# Shaping a minibinder against a Caerostris extrusa protein

The starting design is an 88-residue minibinder that pairs its strands with those of an endonuclease/exonuclease/phosphatase domain-containing protein from Caerostris extrusa. Every structure and ranking here comes from computation, not from experiment.

Target sequence: MFSTPNRRSLQNLHSLRIGCWNACGLRRQFDEVIQFVTDHDIDIFLIQETFLQPGRTPNIPNFSLYKNDRISINSRRTSGGTCIYVKKALVHYQIPTPELESTEATIINLNIGNKNQITFISIYCKTHHRFNTNDINKLLNVNRYVIIQRNTCSVE

Starting binder: MSEKDINLVVFIAISEDGKKRAVVGPTSKKSKMVVELKNGEELPIRAYKVDPDKEEDPEEKKEFVEEFVEFLEEELGYEVEVLELEEE

The binder's first strand runs beside target I148 to T152, and its fourth follows target L16 to C20. Its helix rests F64, F68 and F71 against the surface around target F131. Each trial mutates the working design, the highest-ranked binder so far.

## Trial 1: I6Y

What does a tyrosine do early in the first strand? I6Y leaves the ranking about level and is not kept. Isoleucine shares a backbone hydrogen bond with target T152, whereas tyrosine only brushes that residue. This suggests that the bond is dispensable in the starting design.

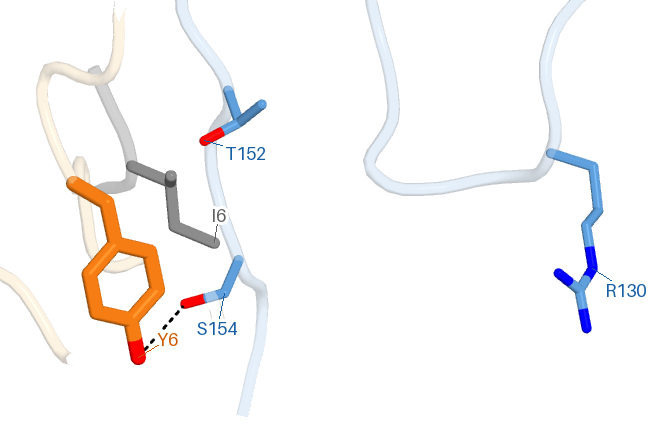
I6Y is shown with the old side chain in gray, the new one in orange, and target R130, T152 and S154 in blue. Only one of the repeated predictions is pictured each time, with dashes for its possible hydrogen bonds; the discussion ignores those that don't recur across predictions.

## Trial 2: E42Y

How does an aromatic ring compare with a glutamate in the fourth strand? E42Y ranks about the same, so the working design stands. The glutamate has no lasting target contact, and tyrosine merely grazes target L13. Hydrogen bonds appear from binder N7 to target N151 and from binder E41 to target N114, without evident benefit.

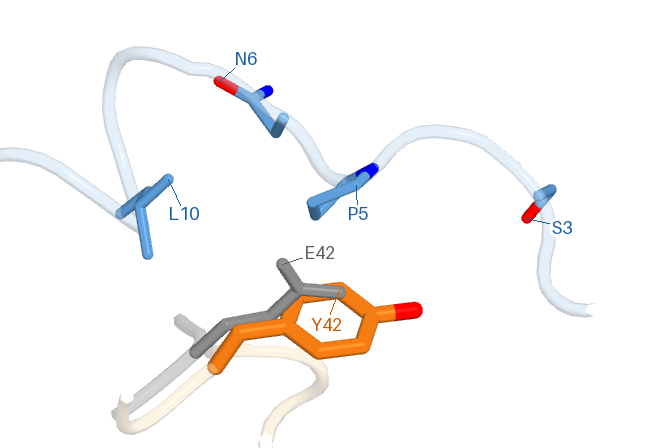
E42Y appears with target S3, P5, N6 and L10.

## Trial 3: S2W

What happens with tryptophan in the binder's opening loop? S2W makes no real difference to the ranking and is set aside. Serine skims target S154 and V155, while tryptophan finds no stable partner. A large hydrophobic side chain probably adds little without a surface to settle against.

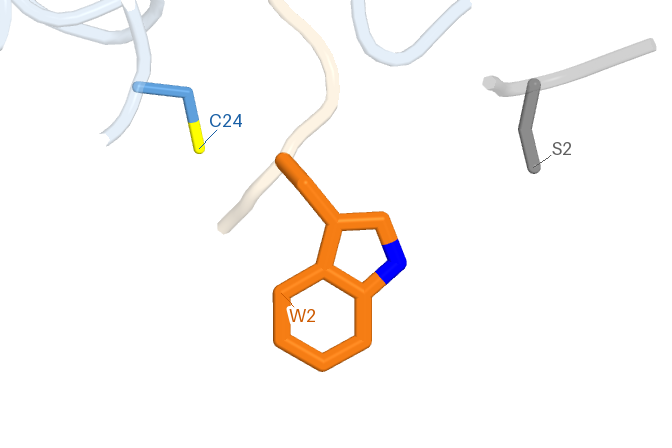
S2W is shown with target C24, the old binder laid onto the new pose.

## Trial 4: A13E

How does glutamate fare in place of a first-strand alanine? A13E ranks higher and enters the working design. Alanine hardly reaches target V146, but the longer glutamate lies against target Y145. Binder I14, I45 and E67 also gain contact with target N141, I147 and F131, respectively. No salt bridge appears for E13, so its reach may matter more than its charge.

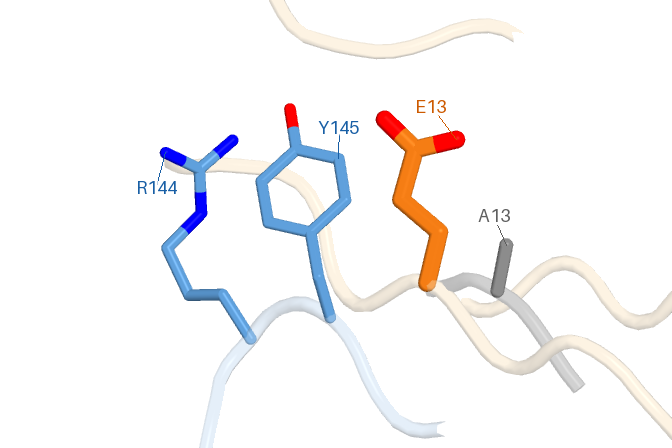
A13E is shown with target R144 and Y145, the old binder overlaid on the new pose.

## Trial 5: D5E

Does lengthening an acidic side chain in the opening loop matter? With D5E the ranking holds roughly steady, and aspartate stays. Both residues rest against target N151, and glutamate adds a hydrogen bond to it. Binder I14 and E67 lose their newly gained contacts, which may offset that bond.

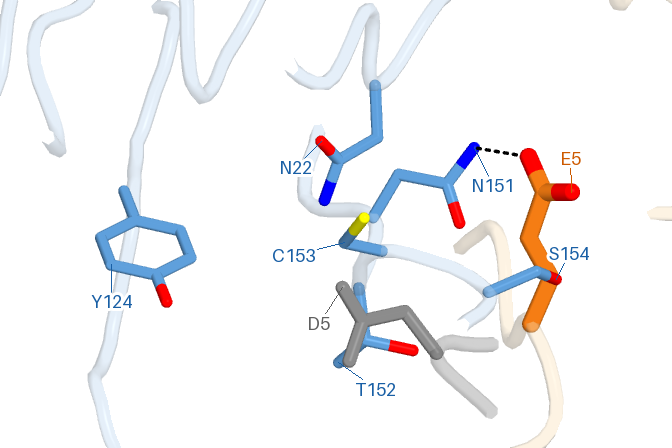
D5E appears with target residues including N151, T152 and C153.

## Trial 6: V35R

What follows from placing arginine in the third strand? V35R ranks lower and is dropped. Neither side chain contacts the target consistently, but binder V10, F11 and I14 lose packing against target I148, Y145 and N141, respectively. The effect seems indirect: replacing a strand-favoring valine with a long, charged residue may disturb the binder's sheet.

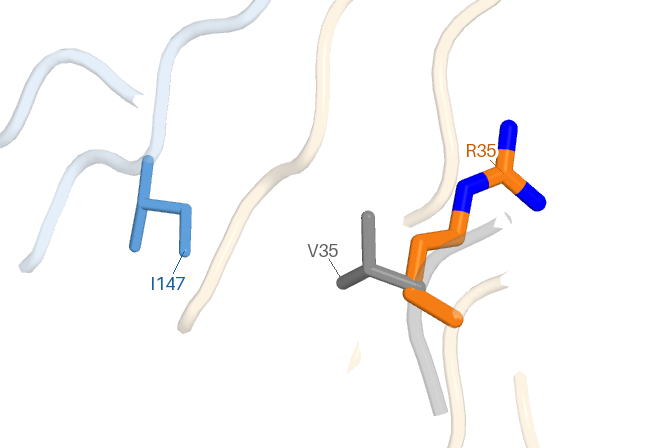
V35R is drawn with target I147.

## Trial 7: F71H

How does histidine compare with phenylalanine on the helix? F71H ranks lower, so phenylalanine remains. Histidine still meets target F131 and T133, but trades contact with target I136 for a hydrogen bond to N137. This largely hydrophobic patch probably suits the larger, nonpolar ring, although contacts lost at binder I14, E41 and I45 could contribute.

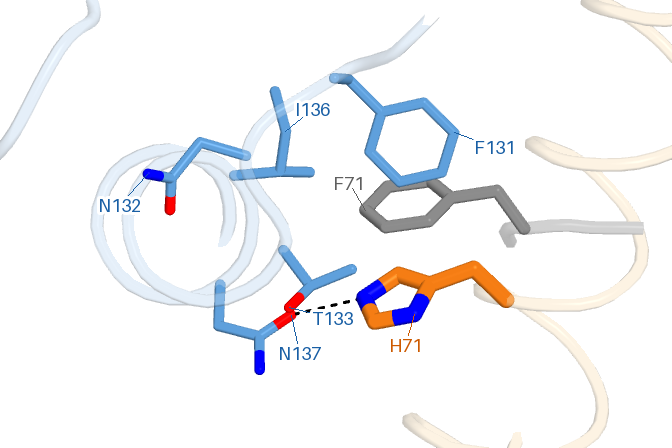
F71H appears with target F131, N132, T133, I136 and N137.

## Trial 8: R46E

What does reversing a charge in the fourth strand do? R46E earns a higher ranking and joins A13E in the working design. The binder's arginine sits near target R17, bringing like charges together. Glutamate forms a salt bridge there, adds packing and a hydrogen bond with target S15, and preserves the backbone bonds to target L16 and I18. Turning repulsion into attraction is the likeliest explanation.

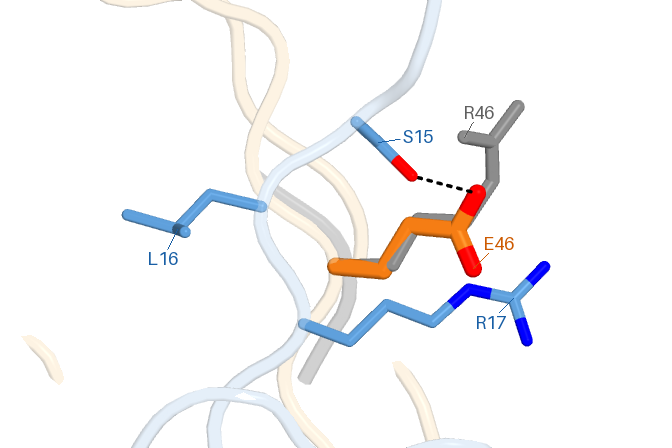
R46E is shown with target S15, L16 and R17.

## Trial 9: I12A

What comes of shortening a hydrophobic side chain in the first strand? I12A ranks higher, making the working design A13E+R46E+I12A. Isoleucine presses against target L140 and V146, while alanine retains only the backbone bond to V146. Farther away, binder K4 gains a salt bridge with target E156. The local contacts do not explain the gain, though a smaller residue might let the strands settle more comfortably.

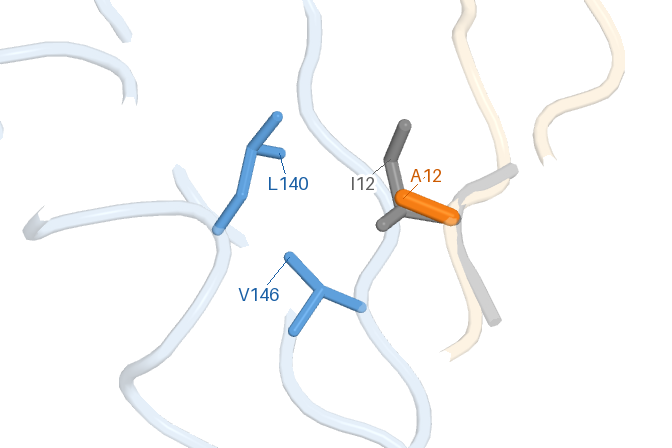
I12A is drawn with target L140 and V146.

## Trial 10: V50M

How does methionine fare in the loop after the fourth strand? V50M ranks about even with the working design and is not adopted. It keeps valine's backbone bond to target C20 and its contacts with W21, F36 and F45, while also reaching target E32 and V33. Valine apparently already supplies what this aromatic cluster needs.

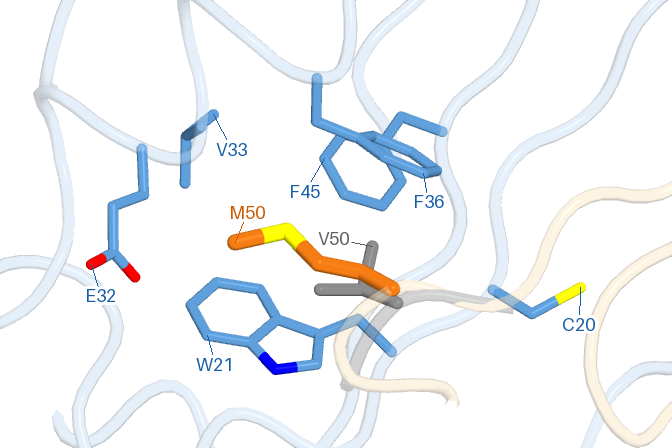
V50M appears with target C20, W21, E32, V33, F36 and F45.

## Trial 11: Y48P

What happens when proline replaces the fourth strand's tyrosine? Y48P ranks far lower and is discarded. Proline still touches target F36, H40 and I42, but the contact with target R17 and the backbone bonds to I18 and C20 disappear. Lacking an amide hydrogen and constrained by its ring, proline probably disrupts the strand pairing. Binder I6 also loses its bonds to target T152.

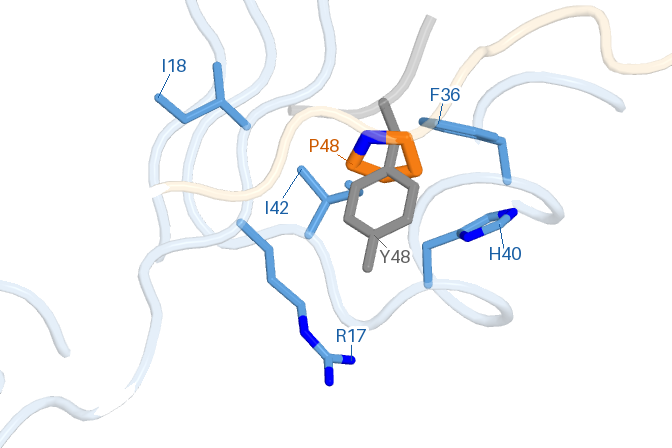
Y48P is shown with target R17, I18, F36, H40 and I42.

## Trial 12: I45M

Does the shape of a hydrophobic residue in the fourth strand matter? I45M lowers the ranking, and isoleucine stays. Methionine preserves contact with target I18 and I147 and adds L16, yet binder V9 loses its packing against target I18. The stiffer, branched isoleucine may better support this junction between strands.

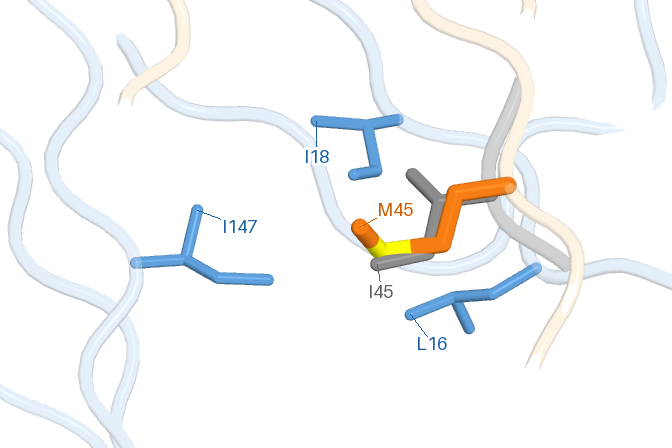
I45M is drawn with target L16, I18 and I147.

## Trial 13: A47M

What does methionine do two positions along, in place of alanine? A47M ranks lower and is left out. Both residues contact target I18, so the added bulk finds no new partner. Binder N7 loses contact with target C20, and binder I6 loses a hydrogen bond to target T152, suggesting crowding that shifts the first strand.

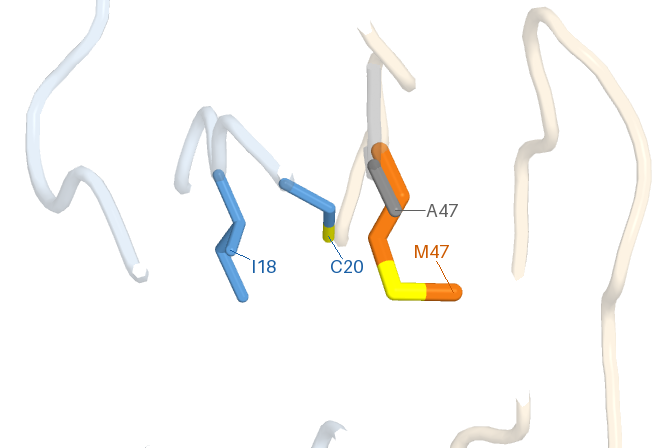
A47M appears with target I18 and C20.

## Trial 14: E3D

How does a shorter acid fare near the binder's N-terminus? The ranking is essentially unchanged by E3D, which is not carried forward. Glutamate only skims target H128, C153 and S154, and aspartate has no persistent contact. The salt bridge from binder K4 to target E156 vanishes at no clear cost, so it is probably a minor contributor.

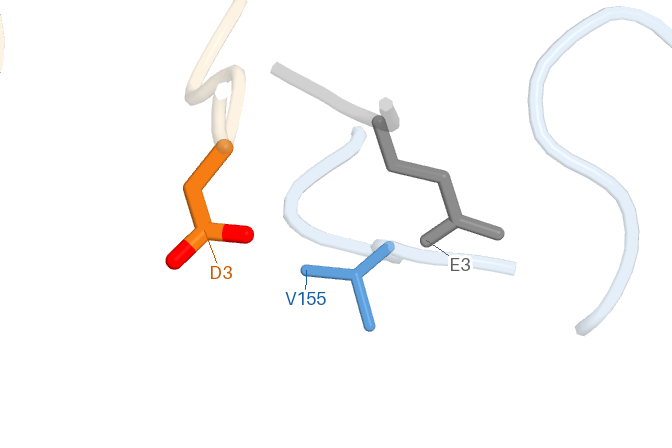
E3D is shown with target V155, the old binder superimposed on the new pose.

## Trial 15: I6P

What does proline do early in the first strand? I6P ranks lower, so isoleucine is retained. Its backbone hydrogen bonds to target T152 give way to faint contact with target R150 and T152. Tyrosine also loses pairing here without penalty, albeit in the starting design, so proline's restricted backbone may matter beyond the missing bonds.

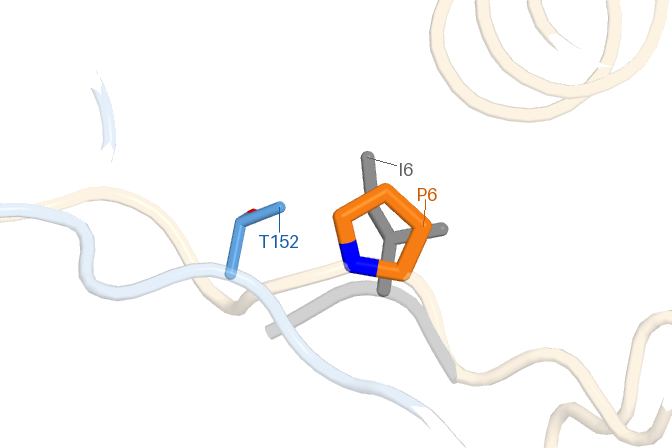
I6P is drawn with target T152.

## Trial 16: E67S

How does a small polar residue compare with a glutamate on the helix? E67S ranks much the same, leaving the working design as it is. Glutamate lightly touches target H129 and F131, whereas serine hydrogen-bonds to target R130. Such a bond may gain little because water can satisfy the same groups.

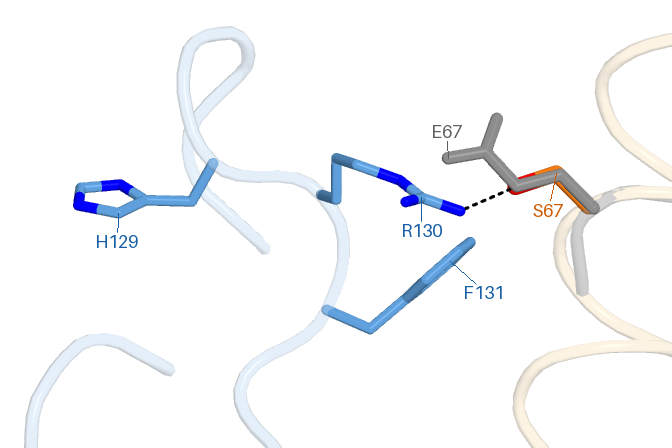
E67S appears with target H129, R130 and F131.

## Trial 17: N7F

What happens when a first-strand asparagine becomes aromatic? N7F brings a lower ranking and is not kept. Asparagine nestles against target C20 and N151 and hydrogen-bonds to target Q149. Phenylalanine keeps only the C20 contact, and neighboring binder I6 loses a bond to target T152. This partly polar site seems to favor a compact amide.

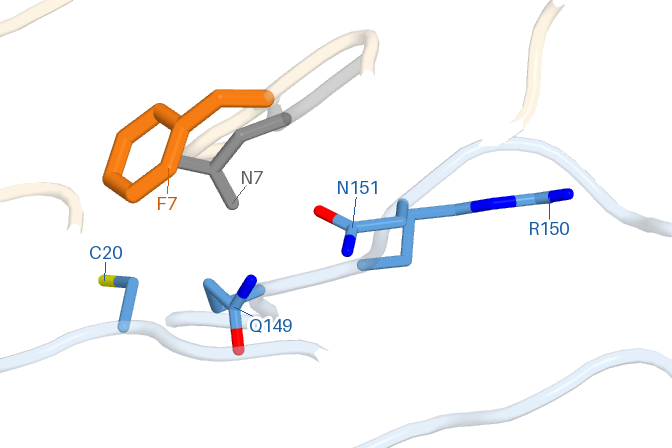
N7F is shown with target C20, Q149, R150 and N151.

## Trial 18: I14Y

How does tyrosine fare toward the far end of the first strand? I14Y ranks far lower and is rejected. Isoleucine leans on target N141 and makes backbone hydrogen bonds with target R144. Tyrosine instead hydrogen-bonds to N141 and lies against R144, giving up the backbone pairing. Binder I6 and N7 lose contacts too, suggesting that the bulky ring unsettles the whole strand.

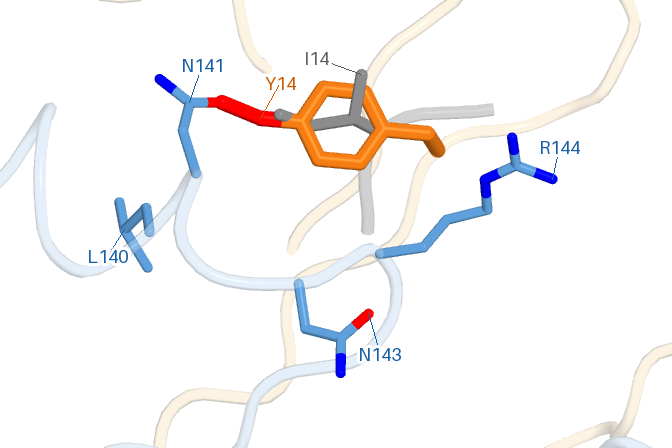
I14Y appears with target L140, N141, N143 and R144.

## The final design

The best design overall is A13E+R46E+I12A. It ranks far higher than the start, and its interface is predicted with confidence.

Final binder: MSEKDINLVVFAEISEDGKKRAVVGPTSKKSKMVVELKNGEELPIEAYKVDPDKEEDPEEKKEFVEEFVEFLEEELGYEVEVLELEEE

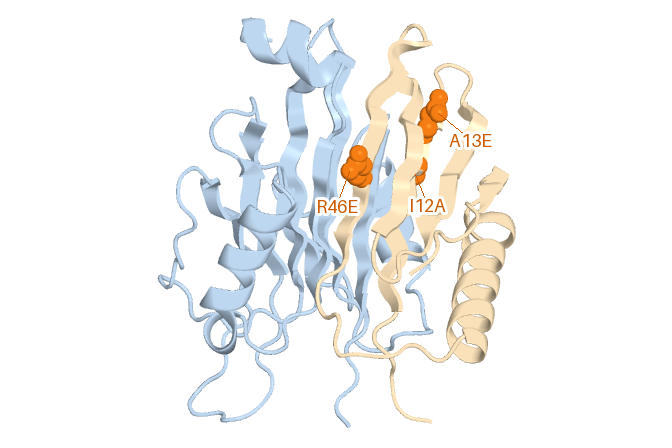
The final complex shows the target in pale blue, the binder in pale orange and the mutated side chains as orange spheres.

## What this target wants from a binder

The predictions favor intact backbone pairing, with binder positions 6 to 14 alongside target T152 to R144, and positions 44 to 50 alongside target L16 to C20. In the binder's first strand, they prefer a compact polar residue at 7, a small one at 12, glutamate at 13 against target Y145, and isoleucine at 14. In the fourth, they prefer a branched hydrophobic residue at 45, a negative charge at 46 facing target R17, and a small side chain at 47.

Hydrophobic contacts complete the modelled interface. Binder Y48 and V50 cover the patch around target F36, with methionine tolerated at 50, and a nonpolar ring at 71 suits target F131 and I136.

The predictions disfavor proline in the paired strands, bulky replacements at binder positions 7, 14 and 47, methionine at 45, histidine at 71 and arginine at 35. Mutations tried in the opening loop change little, and an extra contact alone is no assurance of stronger predicted binding.